The target is an N-acetyltransferase from Coprobacillaceae.

Target sequence: MQLKYVNRQVRKEIQAIYEASFPENERVSFSHLLKQARHRNAYFYYALHHHKKVGLIYLIEYQDIVFIFYLAIKEEYRGRGLGSQILKTVLNHYPYHRIILNIEAGDDEEQVKRRDFYLKNGFELADYQTIENKVIYQMLYFQGYVSKKEYFEMVIDYFGQDVFNQYYVTGEDEDE

Starting minibinder: MSEALLDRLRTMPKSNSPAARATKAALYIAEDYEEDGREFTLEEFAEAFLRALEDGSARYRVRR

Predicted structure:
């Protein structure tokens, strides 16, 4: 398993994987992801396995925190343990970082399967959820707890204050 | 620059050191050259890499 920077030659194929893998309400535009990967501490990789482009992963790095923003396996390669291989590659790359991700909160079959996948790979449930673009997300962490405050600081650094104010609900709003 | 070298440079680095970030910046300049139909030489890569190290910035733009 190798992770390689998404480049111009693979862009259309990786965009297809991205759009097939995530519902529209969870997607940042693909062009925005590319722009941020170029100009910020973000890393957009595709996964290469036996010369096949099997998936993608998008990482945001902030201080000693790494946020896994997107992880997807192309549908025809699912059920082969490739998601775990990509995840292990990233976890081994960051032995001294706290690693976080979030998943849509809920108890339907797909949400439970996704949660169980990360728990099986050593992630733990954080004691908080976030509301982002009207979606409720459960935070998970690996190799060290990350507070909601720290997560929001990373989001502000990456997206800017205006995007944060528009899409993220703060604890003040939740208390009301 | 050879396709093999560019391909190797696109592989996830061992760490996100200043050199790794400068390599990433230079690879984006290589993409700009490819879009314009221009050949990107090893000397141009080295120049883009060194400029990224000096500026402490990951941003480079297409030169025309």
């Amino acid at each position: 398993m190798q992770l390689k920077y998404v480049n111009r030659q693979v862009r259309k194929e990786i965009q297809a994987i991205y759009e097939a893998s995530f519902p529209e309400n969870e997607r940042v535009s693909f062009s925005h992801l590319l722009k941020q990967a170029r100009h910020r501490n973000a890393y957009f990789y595709y996964a290469l396995h036996h010369h096949k482009k099997v998936g993608l992963i998008y990482l945001i790095e902030y201080q000693d925190i790494v946020f896994i923003f997107y992880l997807a396996i192309k549908e025809e390669y699912r059920g082969r343990g490739l998601g775990s291989q990509i995840l292990k590659t990233v976890l081994n790359h960051y032995p001294y970082h706290r690693i976080i991700l979030n998943i849509e909160a809920g108890d339907d079959e797909e949400q439970v399967k996704r949660r169980d996948f990360y728990l099986k790979n050593g992630f733990e449930l954080a004691d908080y959820q976030t509301i982002e673009n009207k979606v409720i997300y459960q935070m998970l962490y690996f190799q060290g707890y990350v507070s909601k405050k720290e997560y929001f600081e990373m989001v502000i650094d990456y997206f800017g204050q205006d995007v944060f104010n528009q899409y993220y609900v703060t604890g003040e709003d939740e208390d009301e | 620059m050879s396709e093999a070298l560019l391909d190797r440079l696109r592989t996830m680095p061992k760490s996100n050191s200043p050199a790794a970030r400068a390599t990433k910046a230079a690879l984006y300049i290589a993409e700009d050259y490819e879009e314009d139909g221009r050949e990107f030489t090893l000397e141009e890569f080295a120049e883009a890499f060194l400029r990224a190290l000096e500026d402490g910035s990951a941003r480079y733009r297409v030169r025309r």

All structures and binding changes described here are computed predictions, not laboratory measurements.

When R10→T is introduced into the binder's first helix, the predicted complex is weaker. Threonine keeps the backbone hydrogen bond to target Y5 and adds a bond to target K4, but loses arginine's contact with target N7, as does binder E31. These losses around N7 may outweigh the gains, and the starting sequence remains the working design.

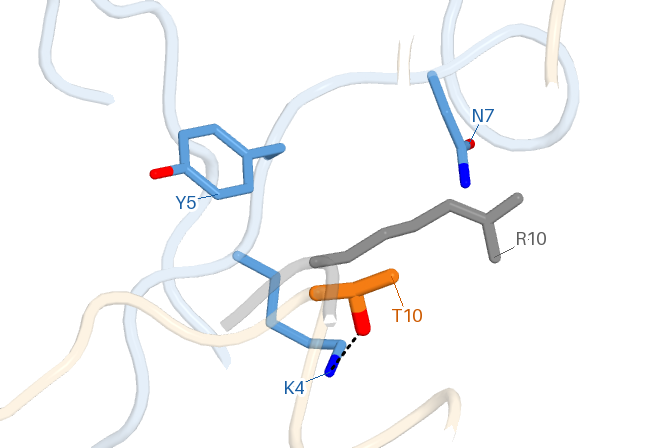
R10→T near target K4, Y5 and N7, with the old side chain gray, the new one orange and target residues blue. The close-ups each come from a single predicted structure, whose polar contacts are dashed; some don't hold up in repeat predictions, and the text doesn't count them.

Predicted binding after T11→V, in the adjoining loop, is stronger. Threonine hydrogen-bonds to target K4, whereas the similarly sized valine rests against both Q2 and K4 on the target strand. Nonpolar contact with their side-chain carbons seems to suit this site, even though binder D7 loses a backbone hydrogen bond to K4. V11 enters the working design.

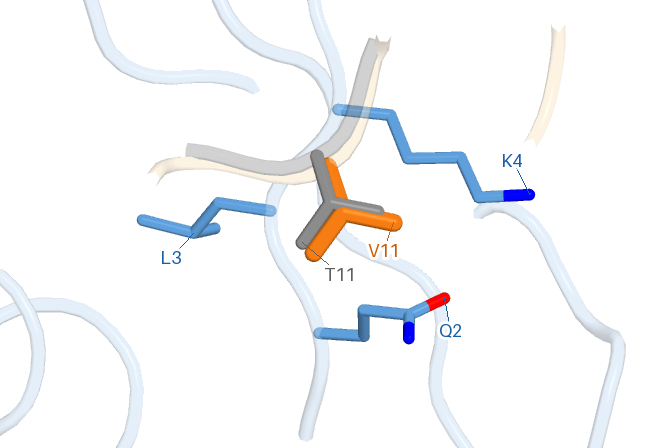
T11→V beside target Q2, L3 and K4.

In the second helix, E35→Y presumably leaves the binder on par with the working design. Glutamate and tyrosine both lie against target R8, so the ring appears only to replace an existing contact. The mutation is not kept.

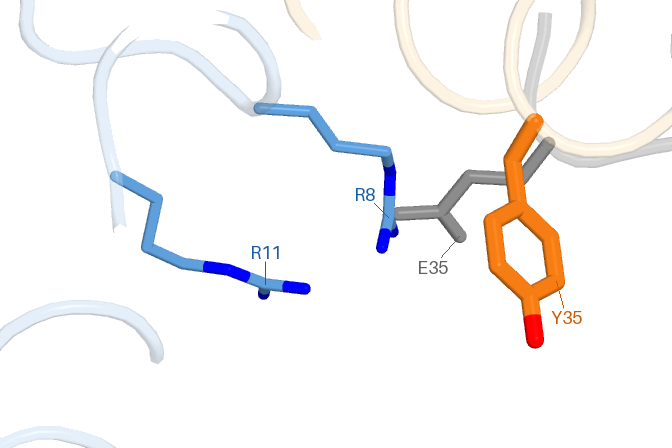
E35→Y with target R8 and R11.

With E31→L in the same helix, the modelled complex is much weaker. Glutamate contacts target N7 and hydrogen-bonds to the backbone of target R8. Leucine cannot make that bond and only grazes N7. New hydrogen bonds from binder R10 to target Y5, N7 and Y46 apparently do not compensate, and E31 stays.

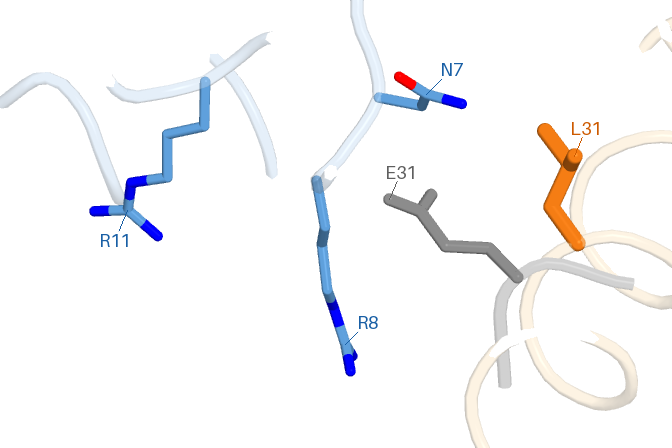
E31→L near target N7, R8 and R11.

Binding after the loop mutation K14→N is predicted to be stronger. Both residues make a backbone hydrogen bond to target H93, but nearby binder N16 now contacts target Y43 and hydrogen-bonds to H93 and Y94. The benefit may therefore be indirect, through how the loop sits. N14 is carried forward.

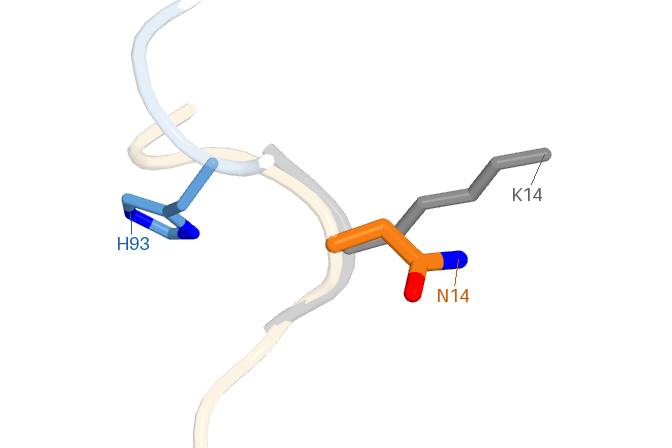
K14→N next to target H93.

On this new background, E35→Y is expected to make the binder inferior to the working design. Tyrosine contacts target R8 more fully than glutamate does, but binder N16 loses its new interactions with target Y43, H93 and Y94. That distant loss could explain why a previously neutral mutation now carries a cost. E35 is retained.

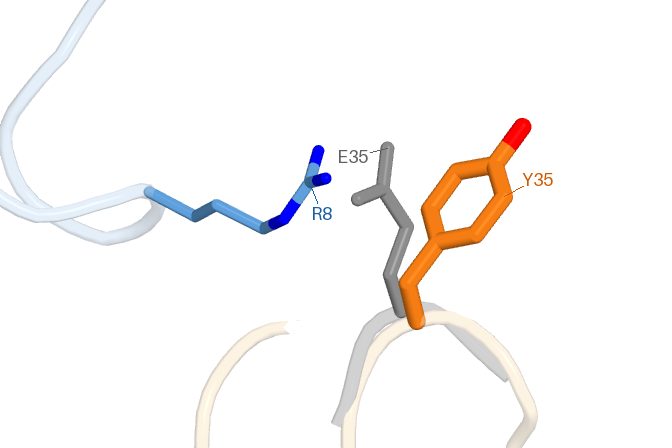
E35→Y beside target R8.

When V11→I is introduced, the computed complex is about as tight as before. Isoleucine covers the same target residues, Q2 and K4, while binder N16 and Y28 lose a contact with target H93 and a hydrogen bond to target R38, respectively. The extra carbon brings no evident advantage, so valine stays.

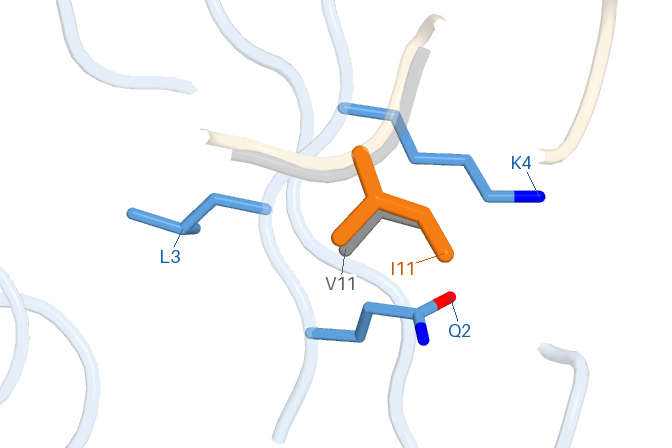
V11→I against target Q2, L3 and K4.

Predicted binding after Y28→F, in the second helix, is weaker. Removing the hydroxyl preserves both the contacts with target A37 and R38 and the backbone hydrogen bond to R38, and binder E3 and E35 gain interactions with target Q9 and R8. The contacts do not explain the decline. Y28 remains.

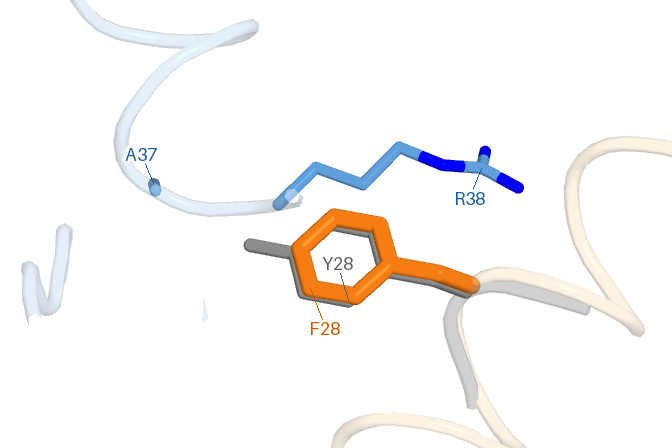
Y28→F with target A37 and R38.

In terms of binding the target, R10→M + Y28→F + E34→K presumably makes the binder inferior to the working design. M10 keeps arginine's interactions and adds contact with target Y5. However, F28 no longer reaches target A37, and K34 gives up glutamate's hydrogen bond to target Q9. Y28→F is unfavorable alone, but each mutation's share here is unknown, and none is kept.

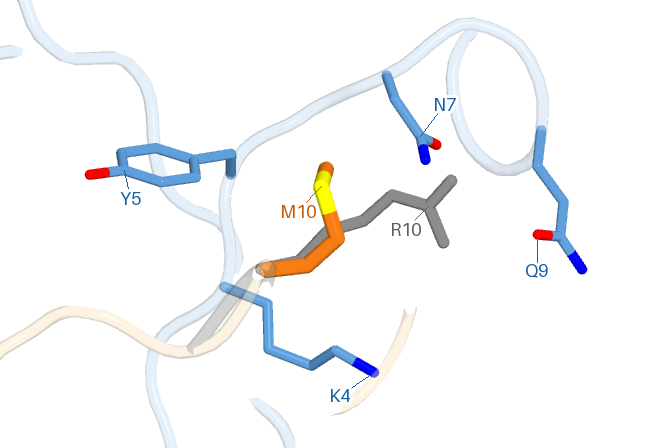
R10→M near target K4, Y5, N7 and Q9.

When E3→L + V11→H + E31→Y is introduced, the predicted complex is much weaker. The variant cannot be placed reliably on the target, so its contacts are unknown. The set replaces a marginal contact with target Q9, the valine against target Q2 and K4, and the glutamate bonded to target R8. Losing E31 is a plausible contributor, but this step does not isolate it. The set is discarded.

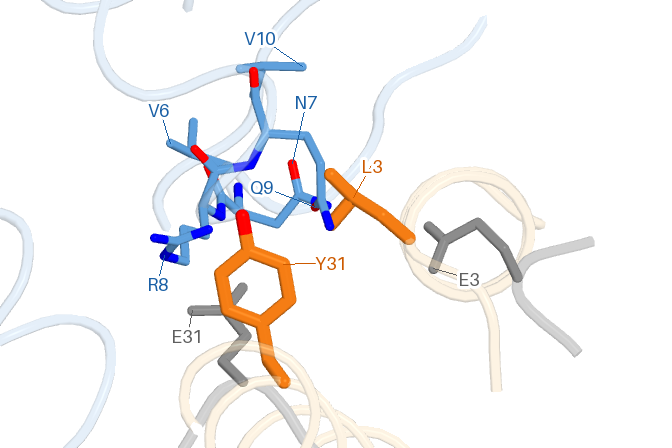
E31→Y and E3→L near target V6, N7, R8, Q9 and V10, with the variant laid onto the earlier design's pose.

Modelled binding after E31→N is weaker. Asparagine is polar but shorter and uncharged, and it only brushes target V6 and N7, without the hydrogen bond to the R8 backbone. Binder N16 also loses contact with target H93. Polarity alone seems insufficient at position 31, and glutamate is kept.

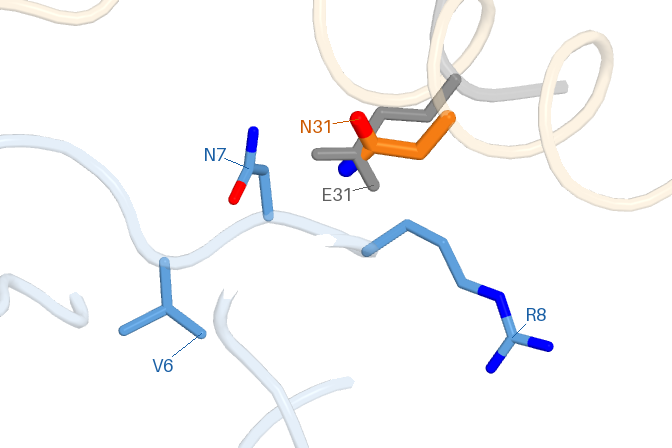
E31→N near target V6, N7 and R8.

In the first helix, L9→V is predicted to make the binder far inferior to the working design. Leucine's slight contact with target Y5 disappears, and the binder loop rearranges: N14 loses its bond to target H93, and N16 shifts from target Y43 toward Y94. Leucine may support the fold that positions this loop, a role for which the shorter, β-branched valine is less suited. L9 stays.

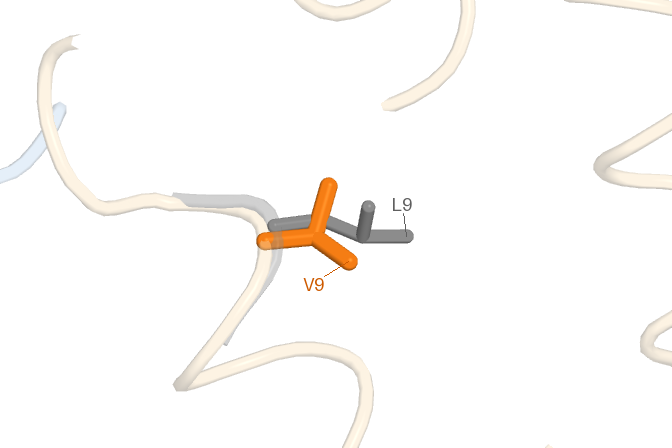
L9→V, with no target residue close enough to be drawn.

With R21→L + I29→V + V62→R, the predicted complex is tighter. In the second helix, L21 sits against target Y43, which arginine only skims, while V29 loses a faint contact with target R38. Position 62 makes no stable target contact with either residue. Elsewhere, binder N16 trades its hydrogen bond to target E61 for one to Y43, binder E3 replaces E34 in bonding to target Q9, and E31 gains contact with target R8. Leucine against an aromatic ring is a plausible source of the gain, but no mutation is tested separately. All three enter the working design.

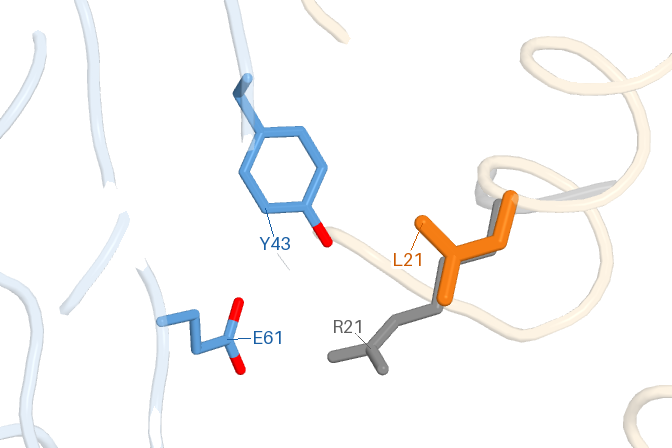
R21→L beside target Y43 and E61.

Computed binding after L27→A, in the second helix, is much weaker, and the complex has no reliable arrangement. In the working design, leucine lies against target Y5. Alanine's methyl group is probably too small to supply that hydrophobic contact, so L27 is retained.

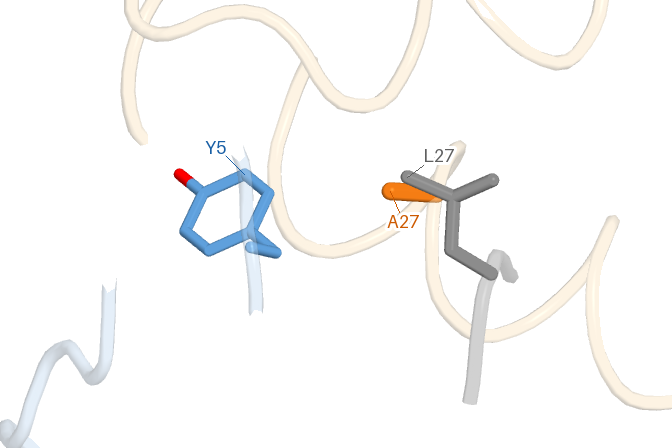
L27→A next to target Y5.

E31→T presumably makes the binder inferior to the working design. Glutamate's contacts with target N7 and R8 and its hydrogen bond to the R8 backbone give way to a glancing contact with R8. As with leucine and asparagine, the replacement seems to lack the necessary combination of reach and hydrogen bonding. E31 stays.

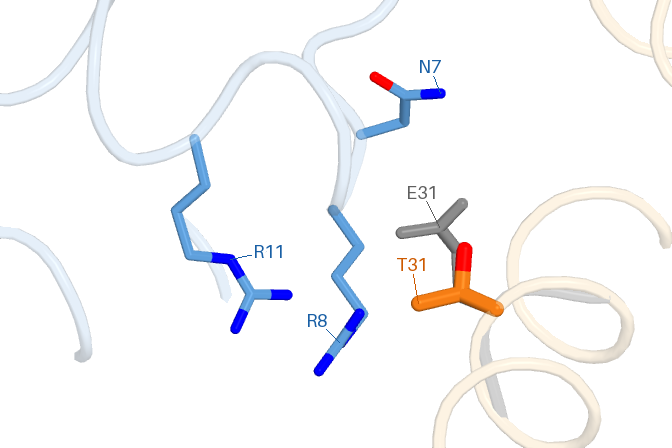
E31→T near target N7, R8 and R11.

When P13→I + N16→L + D32→S is introduced, the modelled complex is much weaker, with no dependable binding geometry. The set removes the proline whose backbone bonds to target H93, the asparagine bonded to target Y43 and Y94, and the aspartate paired with target R38. A more flexible loop or the lost polar interactions could be responsible, but their effects cannot be separated. None is carried forward.

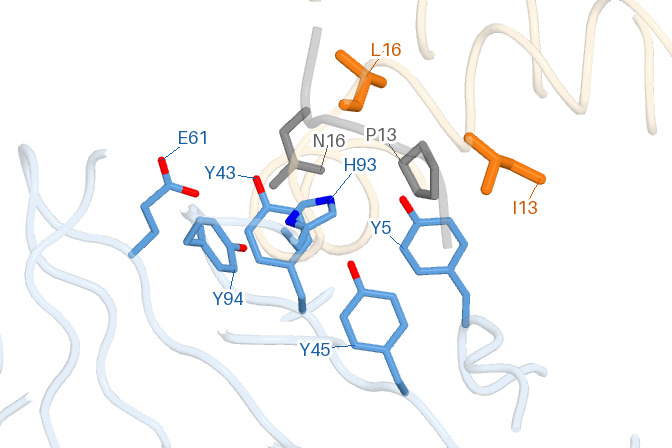
N16→L and P13→I among target Y5, Y43, Y45, E61, H93 and Y94, with the variant laid onto the earlier design's pose.

Predicted binding after D32→W is much weaker. Aspartate in the second helix forms a salt bridge with target R38, whereas the bulky, neutral tryptophan finds no lasting target contact. Loss of the charge pair is a likely cause, although size may also matter. D32 is kept.

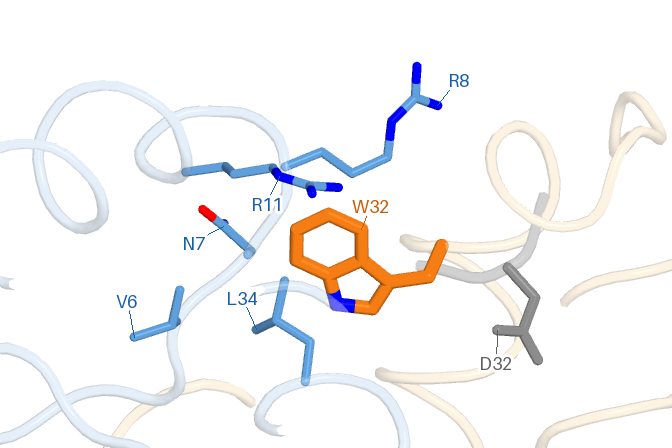
D32→W with target V6, N7, R8, R11 and L34, the old binder laid onto the new pose.

The best design carries T11→V + K14→N + R21→L + I29→V + V62→R. It is predicted to bind far better than the starting minibinder, with a confidently modelled interface.

Final sequence: MSEALLDRLRVMPNSNSPAALATKAALYVAEDYEEDGREFTLEEFAEAFLRALEDGSARYRRRR

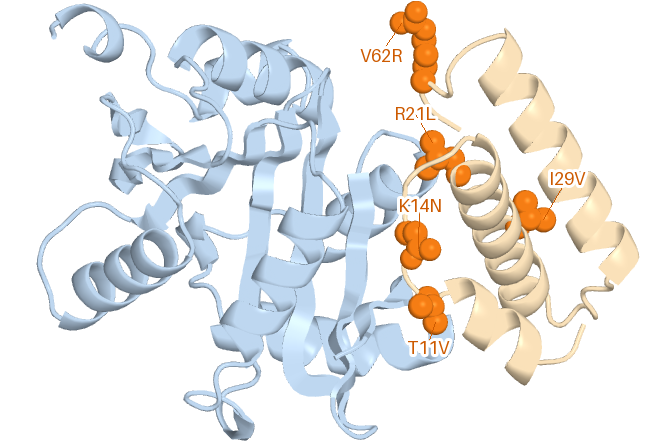
The final complex, with the target pale blue, the binder pale orange and side chains that differ from the start as orange spheres.

Along the target strand from Q2 to Y5, the predictions favor a binder that pairs its backbone through R10 and M12, offers D7 as a charge partner for target K4, and places valine or isoleucine at position 11. The binder loop engages target Y43, H93 and Y94 through P13 and N16, and fares better with asparagine than lysine at position 14.

On the binder's second helix, the predictions favor leucine at 27 against target Y5, tyrosine at 28 against target A37 and R38, glutamate at 31 to reach the target R8 backbone, and aspartate at 32 opposite target R38. Binder K24 contacts target Y5 and Y43 and bonds to the backbone of A37 and A42, but is never varied. Leucine at 21 suits target Y43, with support only from a combined step. The predictions argue against shortening binder L9, R10 or L27, removing the Y28 hydroxyl, replacing E31, or exchanging acidic D32 or E35 for an aromatic residue.